The target is N-alpha-acetyltransferase 40 from Yarrowia.

Target sequence: MKISPEPYTADLYKLVRKNMKGMYEGSGMGWNRVDKIDEMEDEELAYHVARENGEMLGFVSFMHTVEDDVEVVYLYELQVAKGRQGHGVGKELMRVVIDEARACGRPIMLTVFLMNERAIGFYRRYGFERVGRGPQEGKRVRGWMQMRRDTRSD

Starting binder sequence: ESRVERVFKKLVRRIRRFLMSEGMRLQRVDGSDDRYYADYDDGRLEIFIDYDRLELRVTIVADEEDPDLERIRAEIEEMADEILEELRR

Here is the predicted structure of the unmutated complex.
């Protein structure tokens, strides 16, 4: 397996749709093809794709951005093709993001659906913790949360 | 795609990410390319893009003042000022 930087392609969108559309709908975010493609075509996103014998096993996307005056690496997508899960693809893709964050001394932030327990468990194993303004009394309950990993103690 | 359209798409993407971090979902007004909204509790943010003036305006629609919505509007307006500055160069 090799992981290399690649440009956005429609195959990346198709993998996200296959893996995530049900969770978008079940979490109240909804699924809009045009808006999702527009999001994924953001020129600030870096894509790294894991391949074996030309076959895509998964990918990760992230960008450098600012959140509340703090520079972060924002992890947008980490997707593994079905049938390839449990073979260390997700681990190697996460390592790419962690290495990027270490090189610049920035924390990593992401958003994850609350119903996505597998992803939450995965992120916790890599040192992510829930952050941000969670639900407040009298406020609408959200189907997603933010998590952050500090890289300074690496 | 024009330069103006590209910069406003960038701004909308940034606003969508920010609102998502605040637990809000940015929705496009059906059939519109210049109007969005996001519901919050008993209130709403309404966003209008003025392509002629190169501005983005945020309106709070609520029966009572909501400090969270006021802060969120201020953050969006600051974000817009920064990103739309590109169009002034």
């Amino acid at each position: 397996m090799k992981i290399s930087p690649e440009p956005y392609t429609a195959d990346l969108y198709k993998l996200v749709r296959k893996n995530m559309k049900g969770m978008y709908e079940g979490s109240g975010m909804g699924w809009n093809r045009v808006d999702k493609i527009d999001e994924m075509e953001d020129e600030e996103l870096a894509y790294h794709v894991a391949r074996e014998n030309g076959e895509m096993l998964g990918f990760v996307s992230f960008m450098h951005t600012v959140e509340d005056d703090v520079e972060v690496v924002y992890l947008y997508e980490l997707q593994v093709a079905k049938g390839r899960q449990g073979h260390g693809v997700g681990k190697e893709l996460m390592r790419v993001v962690i290495d990027e964050a270490r090189a610049c001394g920035r924390p990593i932030m992401l958003t994850v659906f609350l119903m996505n327990e597998r992803a939450i468990g995965f992120y916790r194993r890599y040192g992510f913790e829930r952050v941000g303004r969670g639900p407040q009394e009298g406020k609408r309950v959200r189907g997603w949360m933010q998590m952050r990993r500090d890289t300074r103690s690496d | 795609e024009s330069r103006v359209e590209r910069v406003f798409k960038k701004l909308v993407r940034r606003i969508r990410r920010f609102l998502m971090s605040e637990g809000m979902r940015l929705q496009r007004v059906d059939g519109s390319d210049d109007r969005y909204y996001a519901d919050y509790d008993d209130g709403r943010l309404e966003i209008f893009i003025d392509y002629d003036r190169l501005e983005l305006r945020v309106t709070i629609v609520a029966d009572e003042e909501d400090p969270d919505l006021e802060r969120i509007r201020a953050e969006i307006e600051e974000m817009a000022d920064e990103i739309l500055e590109e169009l002034r160069r």

All structures and binding outcomes here come from computational prediction, not from measurement.

What does Arg13Asn, in the binder's first helix, do to the design? Predicted affinity rises sharply. The arginine formed a hydrogen bond to the backbone of target Asp38 and packed against target Asp42 in a salt bridge. Asparagine keeps the first bond, hydrogen-bonds to Asp42 and packs on target Glu39. Binder Arg6 and Lys9 gain salt bridges to target Glu43 and Glu41, although binder Asp41 stops packing on target Lys139. The shorter side chain may let the helix settle better against this acidic surface. The variant becomes the incumbent, the best design so far.

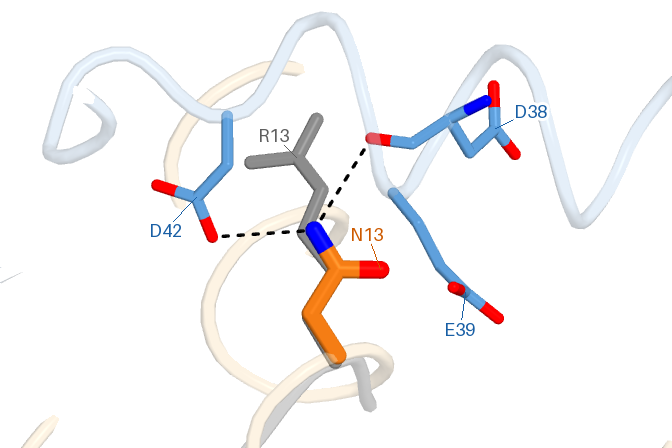
Arg13Asn beside target Asp38, Glu39 and Asp42, with the old side chain gray, the new one orange and target residues blue. Only one of the repeated predictions is pictured each time, with dashes for its possible hydrogen bonds; the description keeps to bonds found in a majority of the models.

How does the binder fare with Glu22Gln in the first helix and Tyr36Trp in the first strand? It is predicted to bind better, and both mutations are kept. Position 22 trades a salt bridge with target Arg133 for a backbone hydrogen bond with target Arg140, while either ring at 36 only grazes target Asp35. Binder Tyr40 now packs on Arg140 and binder Asp41 on target Lys139, though other binder residues lose polar links to that lysine. This step cannot separate the two mutations.

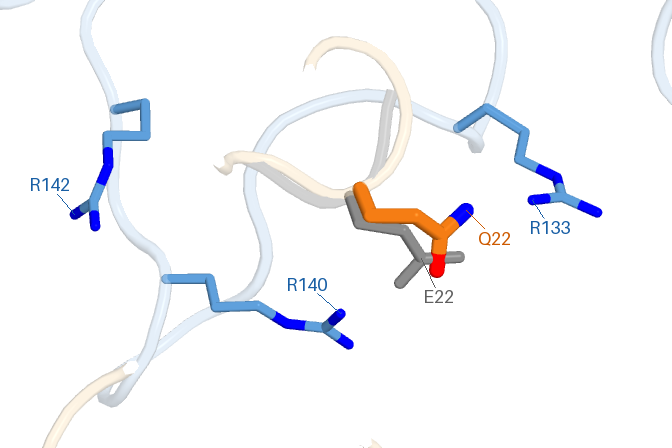
Glu22Gln with target Arg133, Arg140 and Arg142.

What follows from Arg3Leu, near the binder's N-terminus? The mutation is predicted to be neutral. Neither residue has a lasting contact with the target, which probably explains why the charge is dispensable. The incumbent stays.

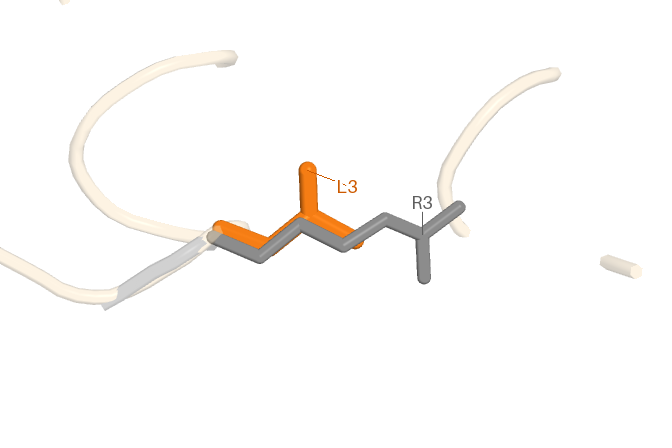
Arg3Leu, with no target residue close enough to draw.

Suppose Gln22Val is combined with Arg25Glu and Leu26Glu in the following loop: what happens? The design is predicted to bind far worse, with no reliable placement on the target, and is dropped. Binder Arg25 had packed on target Gly28 and Met29 and hydrogen-bonded to their backbones. Glutamate cannot donate such bonds, making it a plausible culprit, but the other two mutations may contribute.

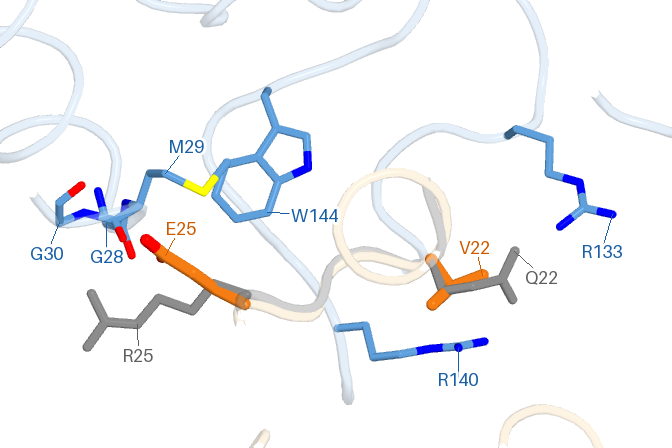
Arg25Glu and Gln22Val, laid onto the earlier pose, with target Gly28, Met29, Gly30, Arg133, Arg140 and Trp144.

What is the effect of Glu5Val, Ile60Val and Arg88His, in the first helix, third strand and second helix? Predicted affinity is essentially unchanged, and none is adopted. These positions make no persistent target contact before or after. Binder Lys9 and Lys10 lose salt bridges to target Glu41 and Glu43, suggesting that those pairings are expendable.

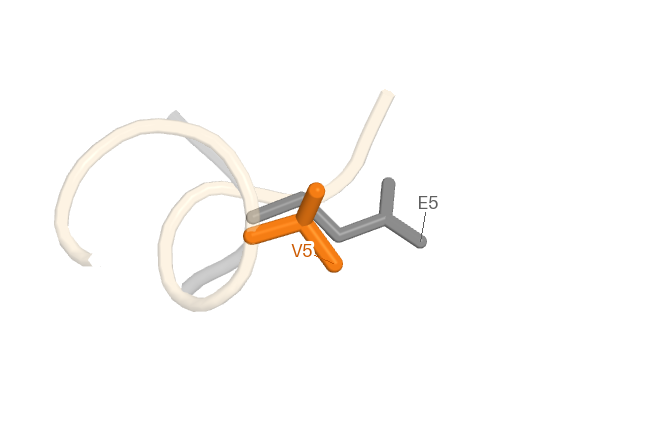
Glu5Val, with no target residue near enough to show.

How does Arg25Tyr alone compare with the incumbent? The modelled interaction gets weaker, so arginine stays. Tyrosine still packs on target Gly28 and Met29 and also reaches target Trp144, but the hydrogen bonds to the target backbone disappear. Extra aromatic packing apparently cannot replace the hydrogen-bond donors that arginine offers this loop.

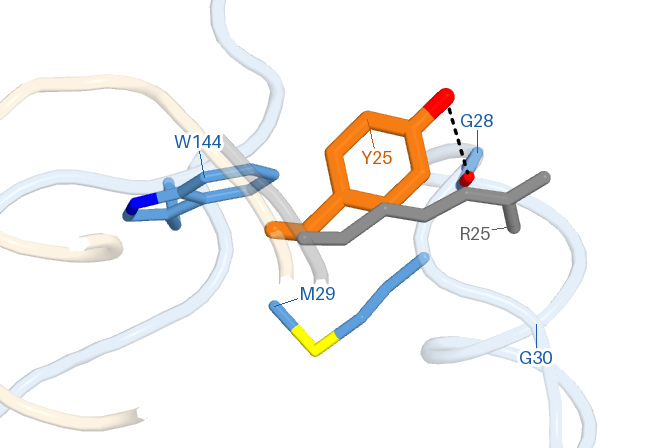
Arg25Tyr with target Gly28, Met29, Gly30 and Trp144.

What comes of pairing Lys9Arg with Arg16Ser in the first helix? Predicted affinity falls steeply, and the pair is discarded. Arg9 packs on target Asp38 and engages target Glu41, but lacks the lysine's salt bridge to Asp38. Arg16 had packed and formed salt bridges with target Asp35 and Glu39, whereas serine holds neither. New salt bridges from binder Arg14 do not compensate. Losing the long, positive side chain at 16 is the likelier cause, though it is not isolated here.

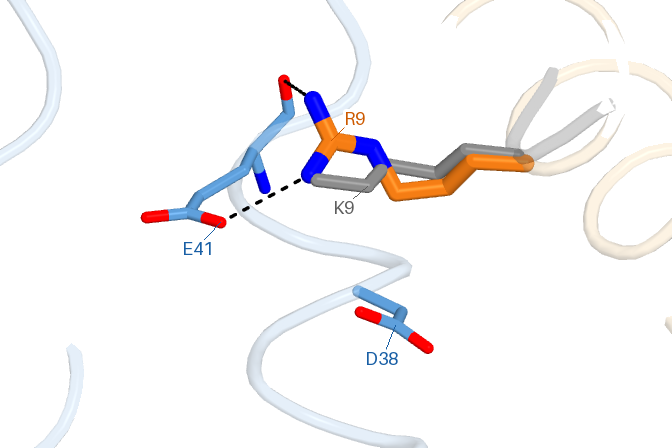
Lys9Arg with target Asp38 and Glu41.

Where does Met20Leu, late in the first helix, leave the design? It is predicted to bind worse, and methionine is retained. Both residues pack on target Met29 and form a backbone hydrogen bond with target Trp144, but leucine packs on Trp144 in place of target Thr111. Binder Gln22 and Tyr40 also lose hold of target Arg140. A flexible, unbranched chain seems to fit this spot better than a branched one.

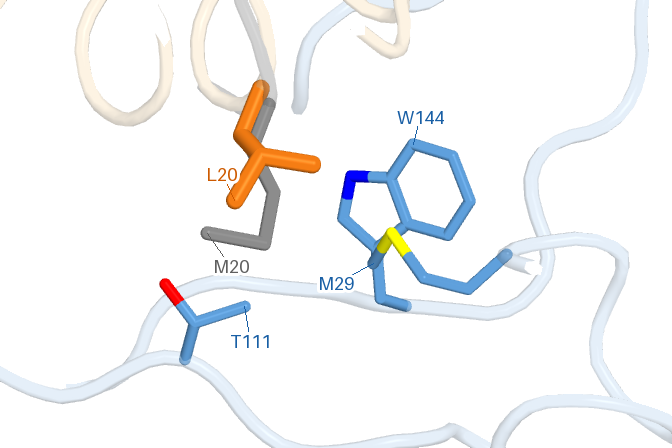
Met20Leu among target Met29, Thr111 and Trp144.

What happens when Arg16Asn joins the loop mutations Met24Phe and Asp41Gln? The combination is predicted to be strongly deleterious and is set aside. No dependable complex emerges, so new contacts cannot be read. Previously, Met24 only brushed target Arg140 and Trp144, and Asp41 packed on target Lys139. Arg16, bridging target Asp35 and Glu39, had the most to lose, but blame cannot be assigned.

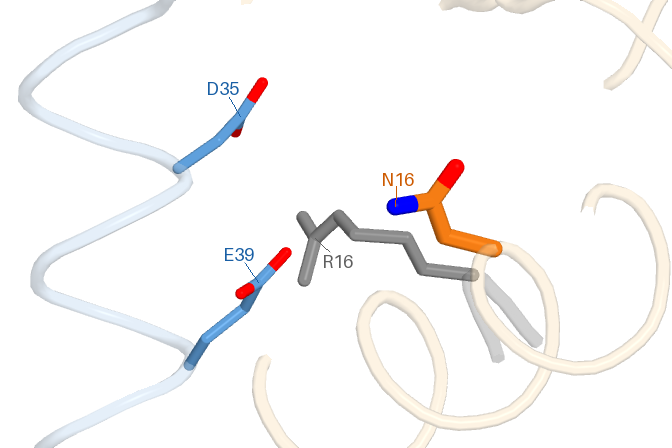
Arg16Asn, laid onto the earlier pose, with target Asp35 and Glu39.

And what of Arg16Tyr by itself? The design is predicted to bind much worse, again without a trustworthy pose, and the incumbent stands. This step isolates position 16. Tyrosine is large but cannot form salt bridges with target Asp35 and Glu39. Taken with the serine and asparagine variants, this suggests a need for both reach and positive charge.

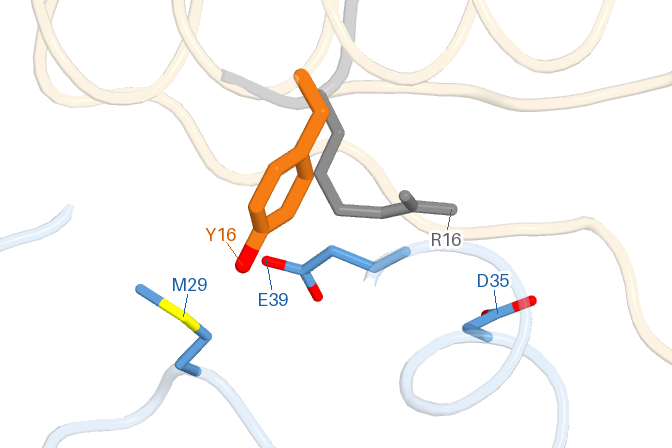
Arg16Tyr with target Met29, Asp35 and Glu39.

How does Lys9Tyr, two helical turns earlier, turn out? The modelled interaction gets far weaker, so lysine remains. It packed on target Asp38 and formed salt bridges with that residue and target Glu41, whereas tyrosine keeps no stable contact. An uncharged ring is presumably a poor partner for these carboxylates.

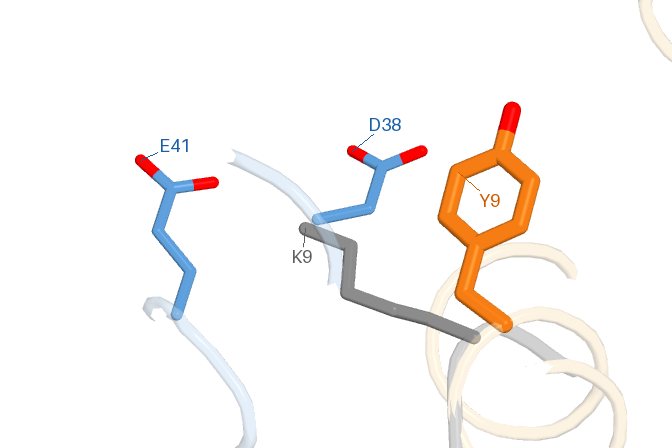
Lys9Tyr with target Asp38 and Glu41.

What does the binder's loop mutation Asp41Ile bring? Predicted affinity falls, and the mutation is left behind. Isoleucine packs on target Lys139 as aspartate did, but binder Gln22 and Tyr40 lose their contacts with target Arg140. The branched, hydrophobic side chain may shift how the binder meets this target loop.

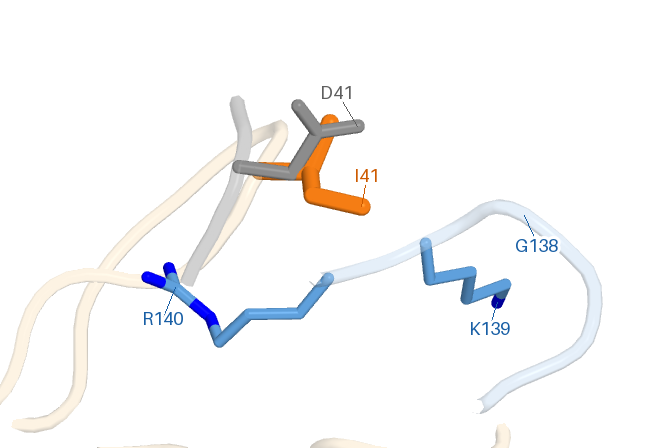
Asp41Ile with target Gly138, Lys139 and Arg140.

How does the design respond to Gln22Asp? The mutation is predicted to be deleterious, so glutamine stays. Aspartate forms a salt bridge with target Arg133, as the original glutamate did, and gives up the backbone hydrogen bond with target Arg140. Both acids suggest that pairing with Arg133 is worth less than the arrangement glutamine allows.

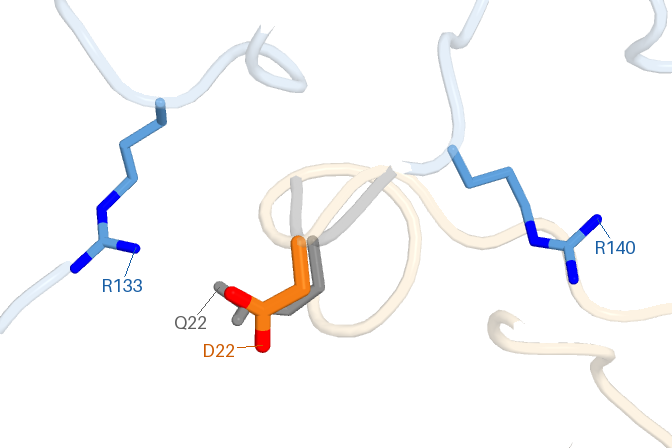
Gln22Asp with target Arg133 and Arg140.

What results from the loop mutations Arg28Ala and Asp66Lys together? Predicted affinity drops a long way, and neither is kept. Arg28 packed on target Asp35 and formed salt bridges with it and target Asp38, while alanine hardly reaches Asp35. Position 66 loses its faint contact with target Lys139, and binder Gln22 and Tyr40 let go of target Arg140. The missing arginine probably matters most, though a lysine near Lys139 could also be unfavorable.

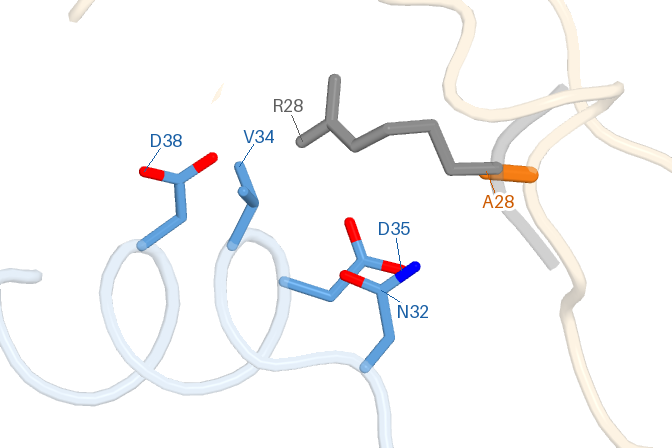
Arg28Ala with target Asn32, Val34, Asp35 and Asp38.

What do Glu5Val, Asp41Gly and the second-helix mutation Glu75Lys do together? The modelled interaction gets stronger, and all three enter the new incumbent. Gly41 replaces packing on target Lys139 with a backbone-to-backbone hydrogen bond to it. Val5 remains free of steady contacts, and Lys75 just skims target Asp69. Binder Asp66 and Arg14 gain salt bridges to target Lys139 and Glu44, while binder Lys9 and Lys10 lose some contacts. Glycine may let the two backbones approach more closely, but its share of the gain is not isolated.

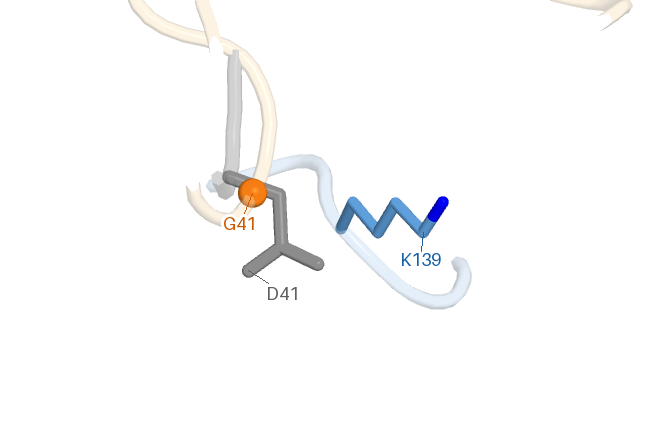
Asp41Gly with target Lys139.

What is the outcome of Asp68Glu, in the second helix? The design is predicted to bind about as well as before, and the incumbent is kept. A glancing contact with target Arg140 becomes an equally slight one with target Gln136, so side-chain length seems to matter little here.

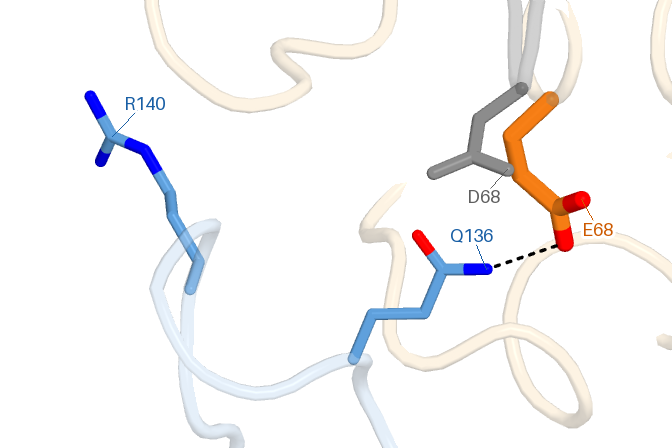
Asp68Glu with target Gln136 and Arg140.

How does Lys9Tyr fare alongside the loop mutation Gly23Asp? The pair is predicted to be strongly deleterious and is not adopted. Asp23 packs on target Arg142 and forms a salt bridge with it, where glycine made only light contact. Tyr9 packs on target Asp38 but loses the salt bridge. Since Lys9Tyr alone caused a large predicted loss earlier, it may account for this one, leaving the value of Asp23 uncertain.

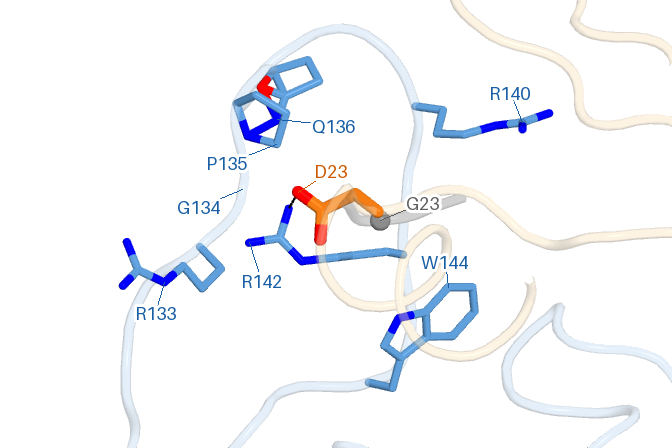
Gly23Asp with target Arg133, Gly134, Pro135, Gln136, Arg140, Arg142 and Trp144.

The best design overall carries Glu5Val, Arg13Asn, Glu22Gln, Tyr36Trp, Asp41Gly and Glu75Lys. It is predicted to bind far better than the starting binder, with a confidently modelled interface.

Final binder sequence: ESRVVRVFKKLVNRIRRFLMSQGMRLQRVDGSDDRWYADYGDGRLEIFIDYDRLELRVTIVADEEDPDLERIRAKIEEMADEILEELRR

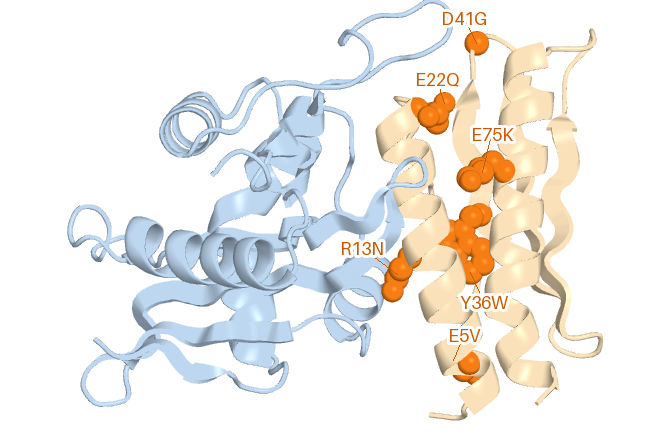
The final complex, with the target pale blue, the binder pale orange and side chains that differ from the start as orange spheres.

Against this target, the predictions favor long, positive side chains facing the acidic helix: binder Lys9, Arg16 and probably Arg28, around target Asp35 and Asp38. Position 13 is the exception, preferring a short, neutral amide to arginine. Binder Arg17, never varied, also contacts target Thr65, Glu67, Tyr74 and Tyr76. Near target Met29, the models favor flexible methionine at 20 and hydrogen-bonding arginine at 25. Along target Lys139 and Arg140, they favor glutamine at 22 and, less certainly, glycine at 41. They count against tyrosine at 9, 16 or 25, leucine at 20, isoleucine at 41, and an acid at 22, even one that makes a salt bridge.